Biochemist: The target is a Cupin 2 conserved barrel domain protein: MSNKLSLEAAAREQLQRASTEDSGRSARTVYGGHEHLLRQTLIALVAGAGLGEHANPGEATVHVLQGRVRLSTDSSSWDGRRGDLIVVPDDRHRLEALEDSAILLTVAKQTRPAPS

The starting design is a 91-residue minibinder: MKSREELEELIEEFFKDFAFQFGWLFDSEKFYEAMREFWRSLVDIFFRFKSREEIKREIRREFKRKLKNEANFIFDEFMDWIDDLIDEYER

This is the structural model for those sequences.
Amino acid sequence: MSNKLSLEAAAREQLQRASTEDSGRSARTVYGGHEHLLRQTLIALVAGAGLGEHANPGEATVHVLQGRVRLSTDSSSWDGRRGDLIVVPDDRHRLEALEDSAILLTVAKQTRPAPS
Amino acid sequence: MKSREELEELIEEFFKDFAFQFGWLFDSEKFYEAMREFWRSLVDIFFRFKSREEIKREIRREFKRKLKNEANFIFDEFMDWIDDLIDEYER
């Protein structure tokens, strides 16, 4: 149980794991789990691997920890490299690694208010 | 001790949160449904085996058998969520 994690070290470790996976991908929970609203997942992708097209789950950002990625919709794209933050658009989107990359995906789970 | 119905509801809740956390990595509806069906199948393991260690061993075996290499990339994270599920089931 630690209140501190080196994202740089975790990114390198996850990239090593991704390189041995058939999918070219790996993921690790950085913050979150069943009981939390804030969700942060470190995702590593070897060059050419990607995340398929998805609807936006709500408020989400992609922070590029290593490498270079492209986030795309039907009408727009954004390239991000180490240090960049991409705000995920409302549209359906996909992400691809232009080189070996690691990202920190942050998503806020919306709570559903109880009906009165 | 939870009933079968209570465990089924808990497993569905955990699967939905797992899919929320990792759903960007689910490349297809077919993969999503396979993962959902796998999570639903866990109820029988919980009733067939007595200890946390036995339950986890069988879940590991079934994960590798049913989901093969396509889901290996998320296996360690899945088992962490299984630990949380077992904790909640035993509460």

Where do they meet?

Structural biologist: The binder's first and fourth helices lie against the target's strands and neighboring loops. The target offers a hydrophobic patch around Leu51, Val88 and Leu105, along with polar side chains such as Arg25, Thr29, His34 and Arg39. All structures and binding outcomes here are computed, with nothing measured.

Biochemist: What does W24S+F73T do?

Structural biologist: Computed binding holds level, so the start remains the working design. In the binder's first helix, Trp24 lies against target Leu51, Val88, His93 and Leu105, whereas serine only grazes the patch. In a binder loop, Thr73 trades phenylalanine's contact with target Glu21 for packing against Arg25 and Ser26 and a hydrogen bond to Ser23. A gain there may offset the loss of tryptophan.

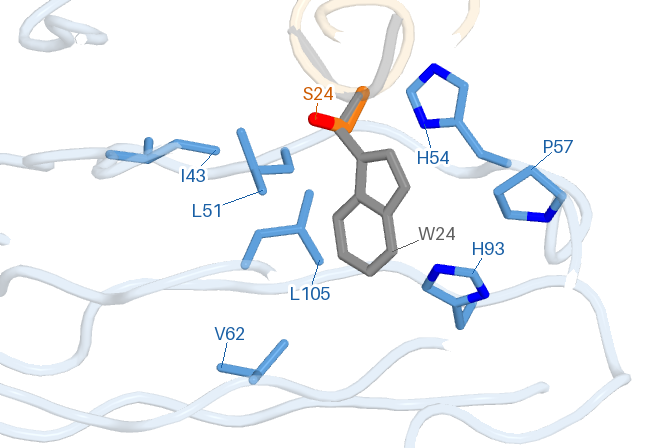
W24S is shown near target Leu51, His93 and Leu105, with the old side chain gray, the new one orange and target residues blue. In every panel, a dashed line is a polar contact in that particular model; the description keeps to bonds found in a majority of the models.

Biochemist: And E13Q+W81T?

Structural biologist: There is no real change in computed binding. Binder Glu13 and Trp81, on the first and fourth helices, both touch target His34, and neither replacement keeps a steady contact. That packing appears dispensable here, but neither mutation is kept.

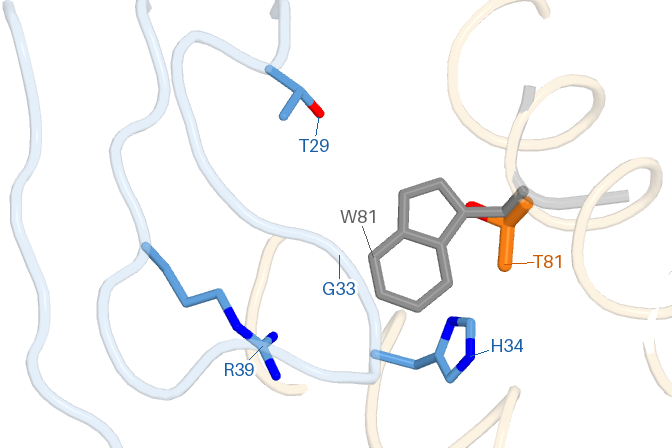
W81T is shown beside target Gly33 and His34.

Biochemist: How does D17N+E77Y fare?

Structural biologist: Computed binding goes down. In the working design, first-helix Asp17 forms salt bridges with target Arg39 and Lys109, while fourth-helix Glu77 hydrogen-bonds to target Thr29. Removing either carboxylate could hurt, but the variant cannot be placed reliably, so its contacts are unknown.

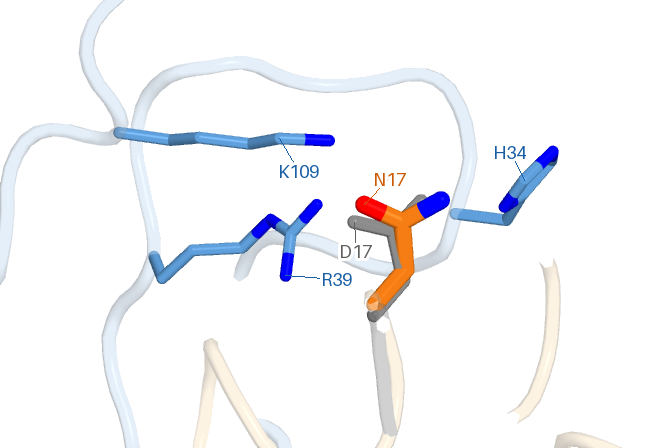
D17N is overlaid on the working design's pose near target His34, Arg39 and Lys109.

Biochemist: What about Q21H+F73S?

Structural biologist: Down goes computed binding, and the binder's placement is uncertain. Gln21, in its first helix, hydrogen-bonds to target Arg39 and Thr41, a geometry that a rigid histidine ring may not match. Serine at binder position 73 could also contribute.

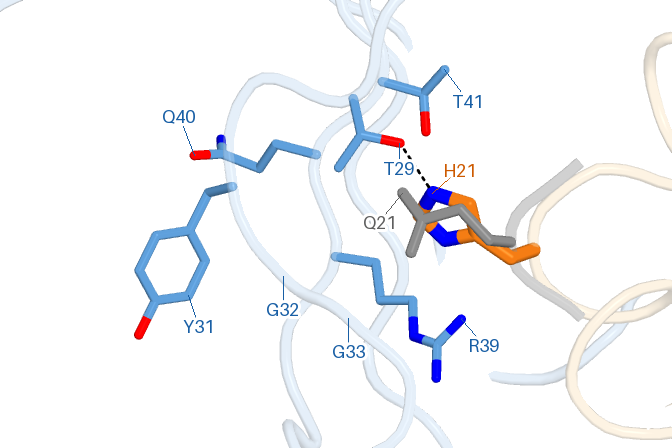
Q21H is shown among target Thr29, Arg39 and Thr41.

Biochemist: What happens with E13R+F20Y?

Structural biologist: Computed binding is about the same, and the working design stands. Binder Arg13 only brushes target His34 and Glu35. Farther along that helix, Phe20 rests against target Arg39, Pro57, Val107 and Lys109, while tyrosine retains only Lys109. A new hydrogen bond from binder Gln21 to the backbone of target Gly33 may compensate.

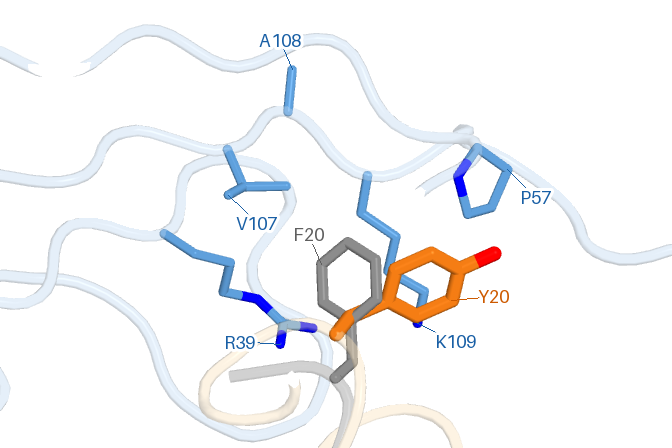
F20Y is shown with target Arg39, Pro57, Val107 and Lys109.

Biochemist: And I11V+Y32K?

Structural biologist: The pair leaves computed binding essentially unchanged and is set aside. These positions, in the binder's first and second helices, have no lasting contact with the target before or after. Binder Leu25 picks up target Ile43, without evident benefit.

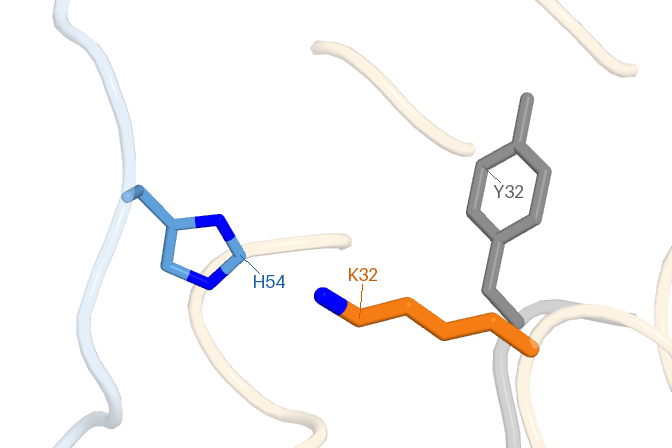
Y32K is shown with target His54.

Biochemist: What comes of D17L+F73W?

Structural biologist: Computed binding falls. Leucine cannot reproduce binder Asp17's salt bridges or its hydrogen bond to target His34, and tryptophan adds bulk to the binder loop near target Glu21. Either might be responsible, and there is no dependable model of the complex to decide.

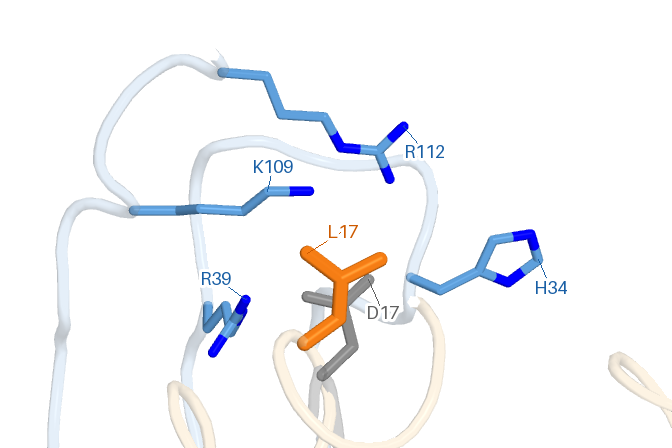
D17L is shown near target His34, Arg39 and Lys109.

Biochemist: How about F22L+N69L?

Structural biologist: Computed binding goes down sharply, with no trustworthy placement. Phe22, on the binder's first helix, sits against target Ala27 and Thr41, whereas its third-helix Asn69 hardly reaches target Asp22. I suspect that leucine covers those small strand residues less well than a broad ring, though the mutations are not separated.

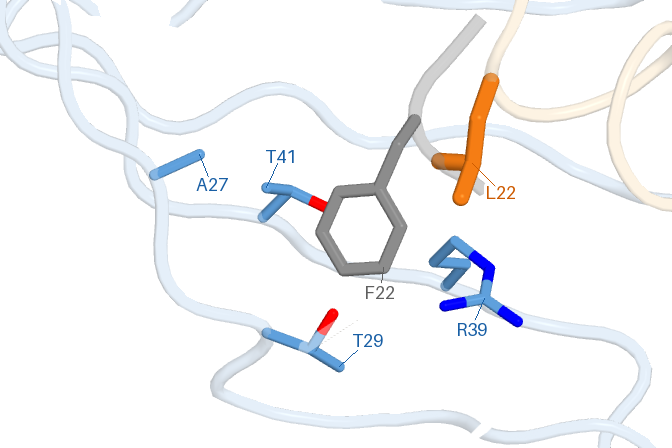
F22L is shown beside target Ala27 and Thr41.

Biochemist: And D17H+L25H?

Structural biologist: There is a large drop in computed binding. The binder loses Asp17's negative charge, and a polar ring replaces Leu25, which lies against target Arg25 and Leu51. Both changes plausibly suit their surroundings poorly, but the new contacts cannot be assigned.

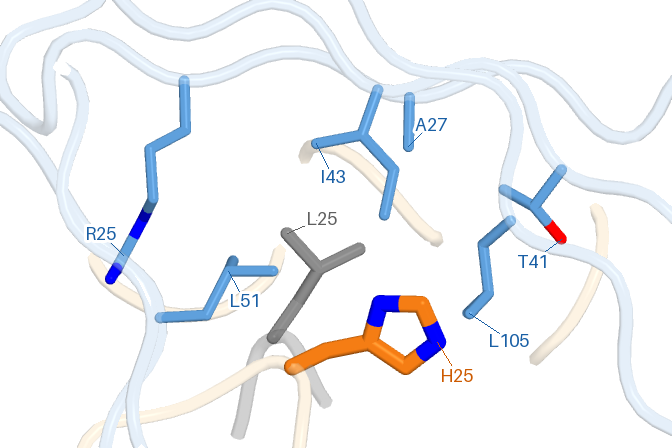
L25H is shown among target Arg25, Ile43 and Leu51.

Biochemist: What does F73D+D76E give?

Structural biologist: Computed binding stays where it is, as does the working design. Binder Asp73 gains a hydrogen bond to target Ser23 and a salt bridge with Arg25. On the binder's fourth helix, however, Asp76's salt bridge with target Arg17 becomes a glancing contact. The effects may cancel.

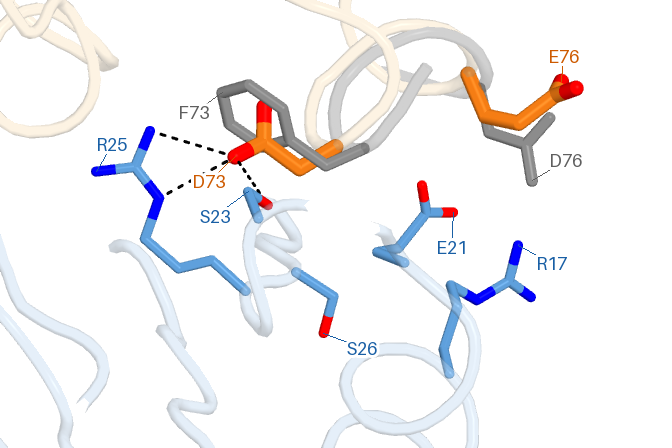
F73D+D76E is shown with target Arg17, Ser23 and Arg25.

Biochemist: And F22D+F73L?

Structural biologist: Computed binding goes down steeply. Aspartate puts a charge where binder Phe22 covers target Ala27 and Thr41, and burying a charge is usually costly. That fits a need for the ring, although the arrangement is unresolved and binder Leu73 may share the blame.

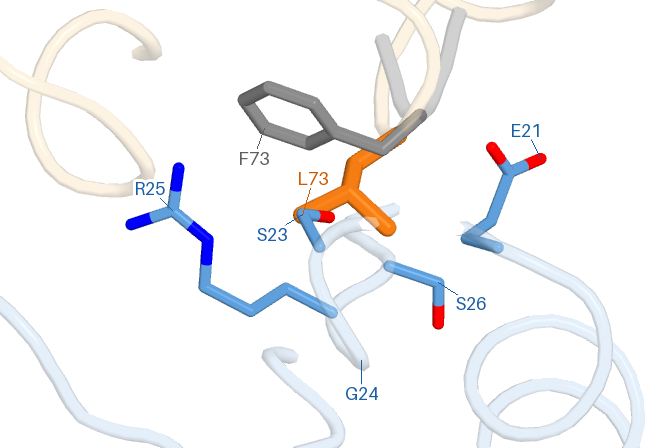
F73L is overlaid on the working design's pose near target Glu21, Ser23 and Arg25.

Biochemist: How does D27L+E77D compare?

Structural biologist: It makes little difference to computed binding and is not retained. In the loop after the binder's first helix, Leu27 exchanges a salt bridge with target Arg25 for packing against it. Binder Asp77 loses contact with target Arg28 but preserves the hydrogen bonds to Thr29, suggesting that a shorter acid can serve.

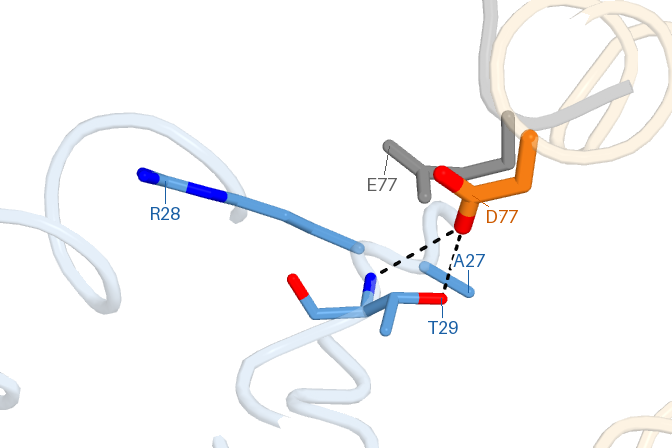
E77D is shown beside target Ala27, Arg28 and Thr29.

Biochemist: What about N69K+F73D?

Structural biologist: Computed binding goes up, and this becomes the working design. Binder Asp73 touches target Glu21 as phenylalanine does, while adding the Ser23 hydrogen bond and Arg25 salt bridge. Binder Lys69 has no steady partner. Aspartate looks the likelier contributor, but it gives no net gain alongside D76E, so the credit is uncertain. Contacts also shift elsewhere: binder Trp24 gains a backbone hydrogen bond with target Gly52, while binder Leu25 loses its backbone bond to target Arg25.

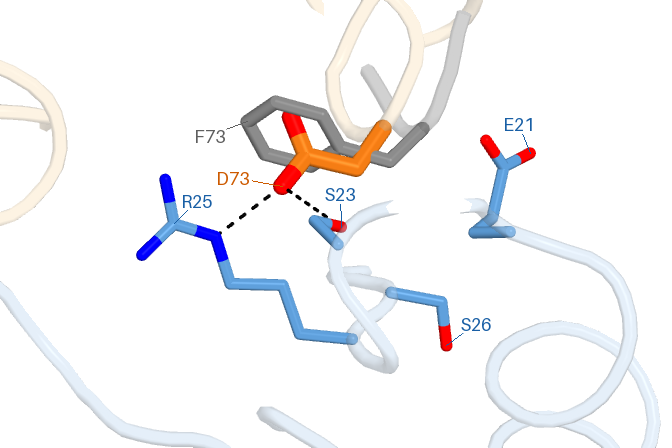
F73D is shown with target Glu21, Ser23 and Arg25.

Biochemist: What happens with F20L+L25F?

Structural biologist: Computed binding rises, and both mutations join the working design. Binder Leu20 keeps phenylalanine's contacts with target Pro57, Val107 and Lys109. Where binder Leu25 now only skims target Arg25, Phe25 restores the backbone hydrogen bond and spreads across target Arg25, Ser26, Ala27, Ile43 and Leu51. Fuller coverage of this partly hydrophobic surface probably helps, though neither mutation appears alone.

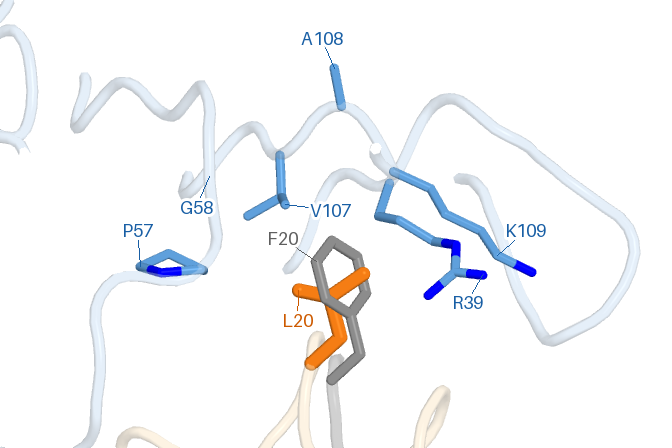
F20L is shown near target Pro57, Val107 and Lys109.

Biochemist: And D27N+E88H?

Structural biologist: This sends computed binding up, so both are carried forward. Glu88, on the binder's fourth helix, sits near the similarly charged target Glu35. Histidine instead hydrogen-bonds to Glu35 and rests against it and His34. Binder Asn27 holds target Arg25 by a hydrogen bond in place of a salt bridge. Relief of repulsion may explain the gain, despite binder Arg91 losing its salt bridge with target Glu35.

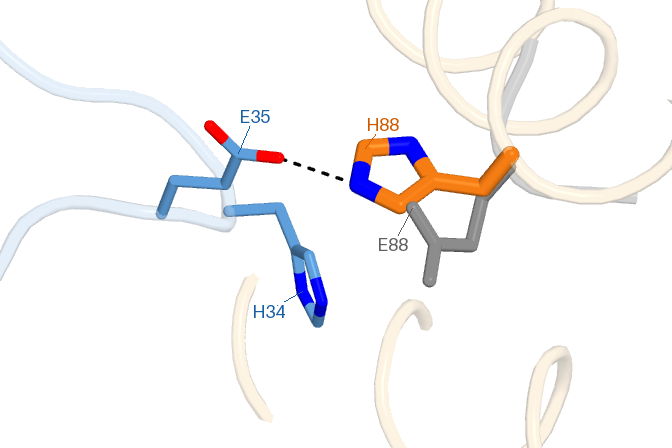
E88H is shown beside target His34 and Glu35.

Biochemist: What does E29D+K68G do?

Structural biologist: Computed binding is effectively flat, so the working design stays. In the binder's second helix, Asp29 swaps glutamate's contacts with target His54 for a salt bridge with Arg92, perhaps an even trade. Position 68, in its third helix, makes no steady target contact either way.

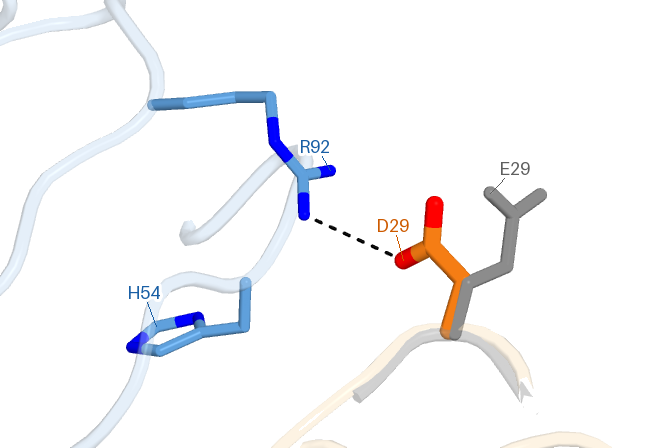
E29D is shown with target His54 and Arg92.

Biochemist: How does D73Y+E77L fare?

Structural biologist: Computed binding goes down a long way. Binder Tyr73 hydrogen-bonds to target Arg25 but gives up the salt bridge and the bond to Ser23. Binder Leu77 lies against target Ala27, Arg28 and Thr41 but loses the hydrogen bonds to Thr29. The added packing apparently cannot replace those polar interactions, and binder Asp17 also loses some contact with target Arg39.

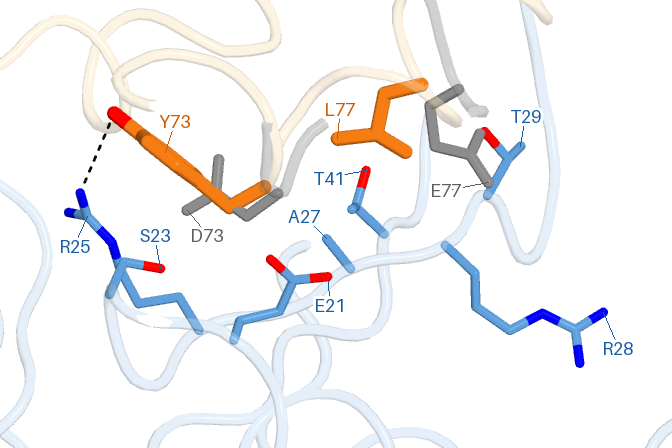
D73Y+E77L is shown with target Ser23, Arg25, Arg28 and Thr29.

Biochemist: Which design is best overall?

Structural biologist: The one carrying F20L+L25F+D27N+N69K+F73D+E88H, whose computed binding is far above that of the start: MKSREELEELIEEFFKDFALQFGWFFNSEKFYEAMREFWRSLVDIFFRFKSREEIKREIRREFKRKLKKEANDIFDEFMDWIDDLIDHYER

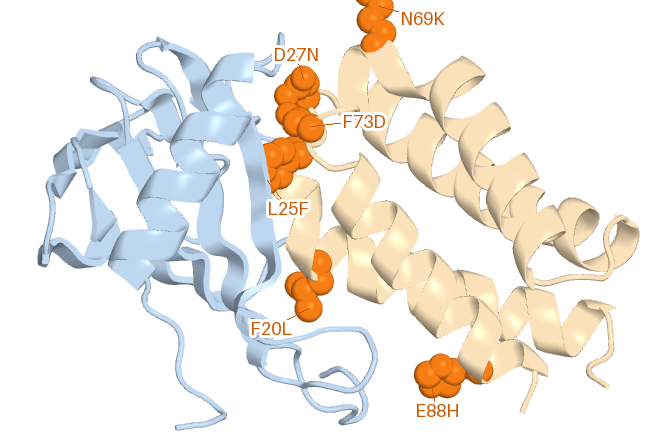
The whole final complex is shown with the target pale blue, the binder pale orange and side chains that differ from the start as orange spheres.

Biochemist: So what does this target want from a binder?

Structural biologist: The predictions favor a hydrophobic center with matched polar partners around it, though paired mutations make each assignment an inference. At the center, they favor binder Phe22 over target Ala27 and Thr41, binder Phe25 reaching target Ile43 and Leu51, and leucine or phenylalanine at binder position 20. Binder Trp24 and Trp81 make contacts but seem replaceable.

Around it, they favor binder Asp17 by target Arg39 and Lys109, binder Gln21 by target Thr41, binder Asp73 by target Ser23 and Arg25, and an acid at binder position 77 for target Thr29. Near target Glu35, a hydrogen-bonding residue such as binder His88 looks preferable to another acid. They argue against removing the binder's acids at 17 and 77, shrinking or charging Phe22, or putting a polar side chain at 25.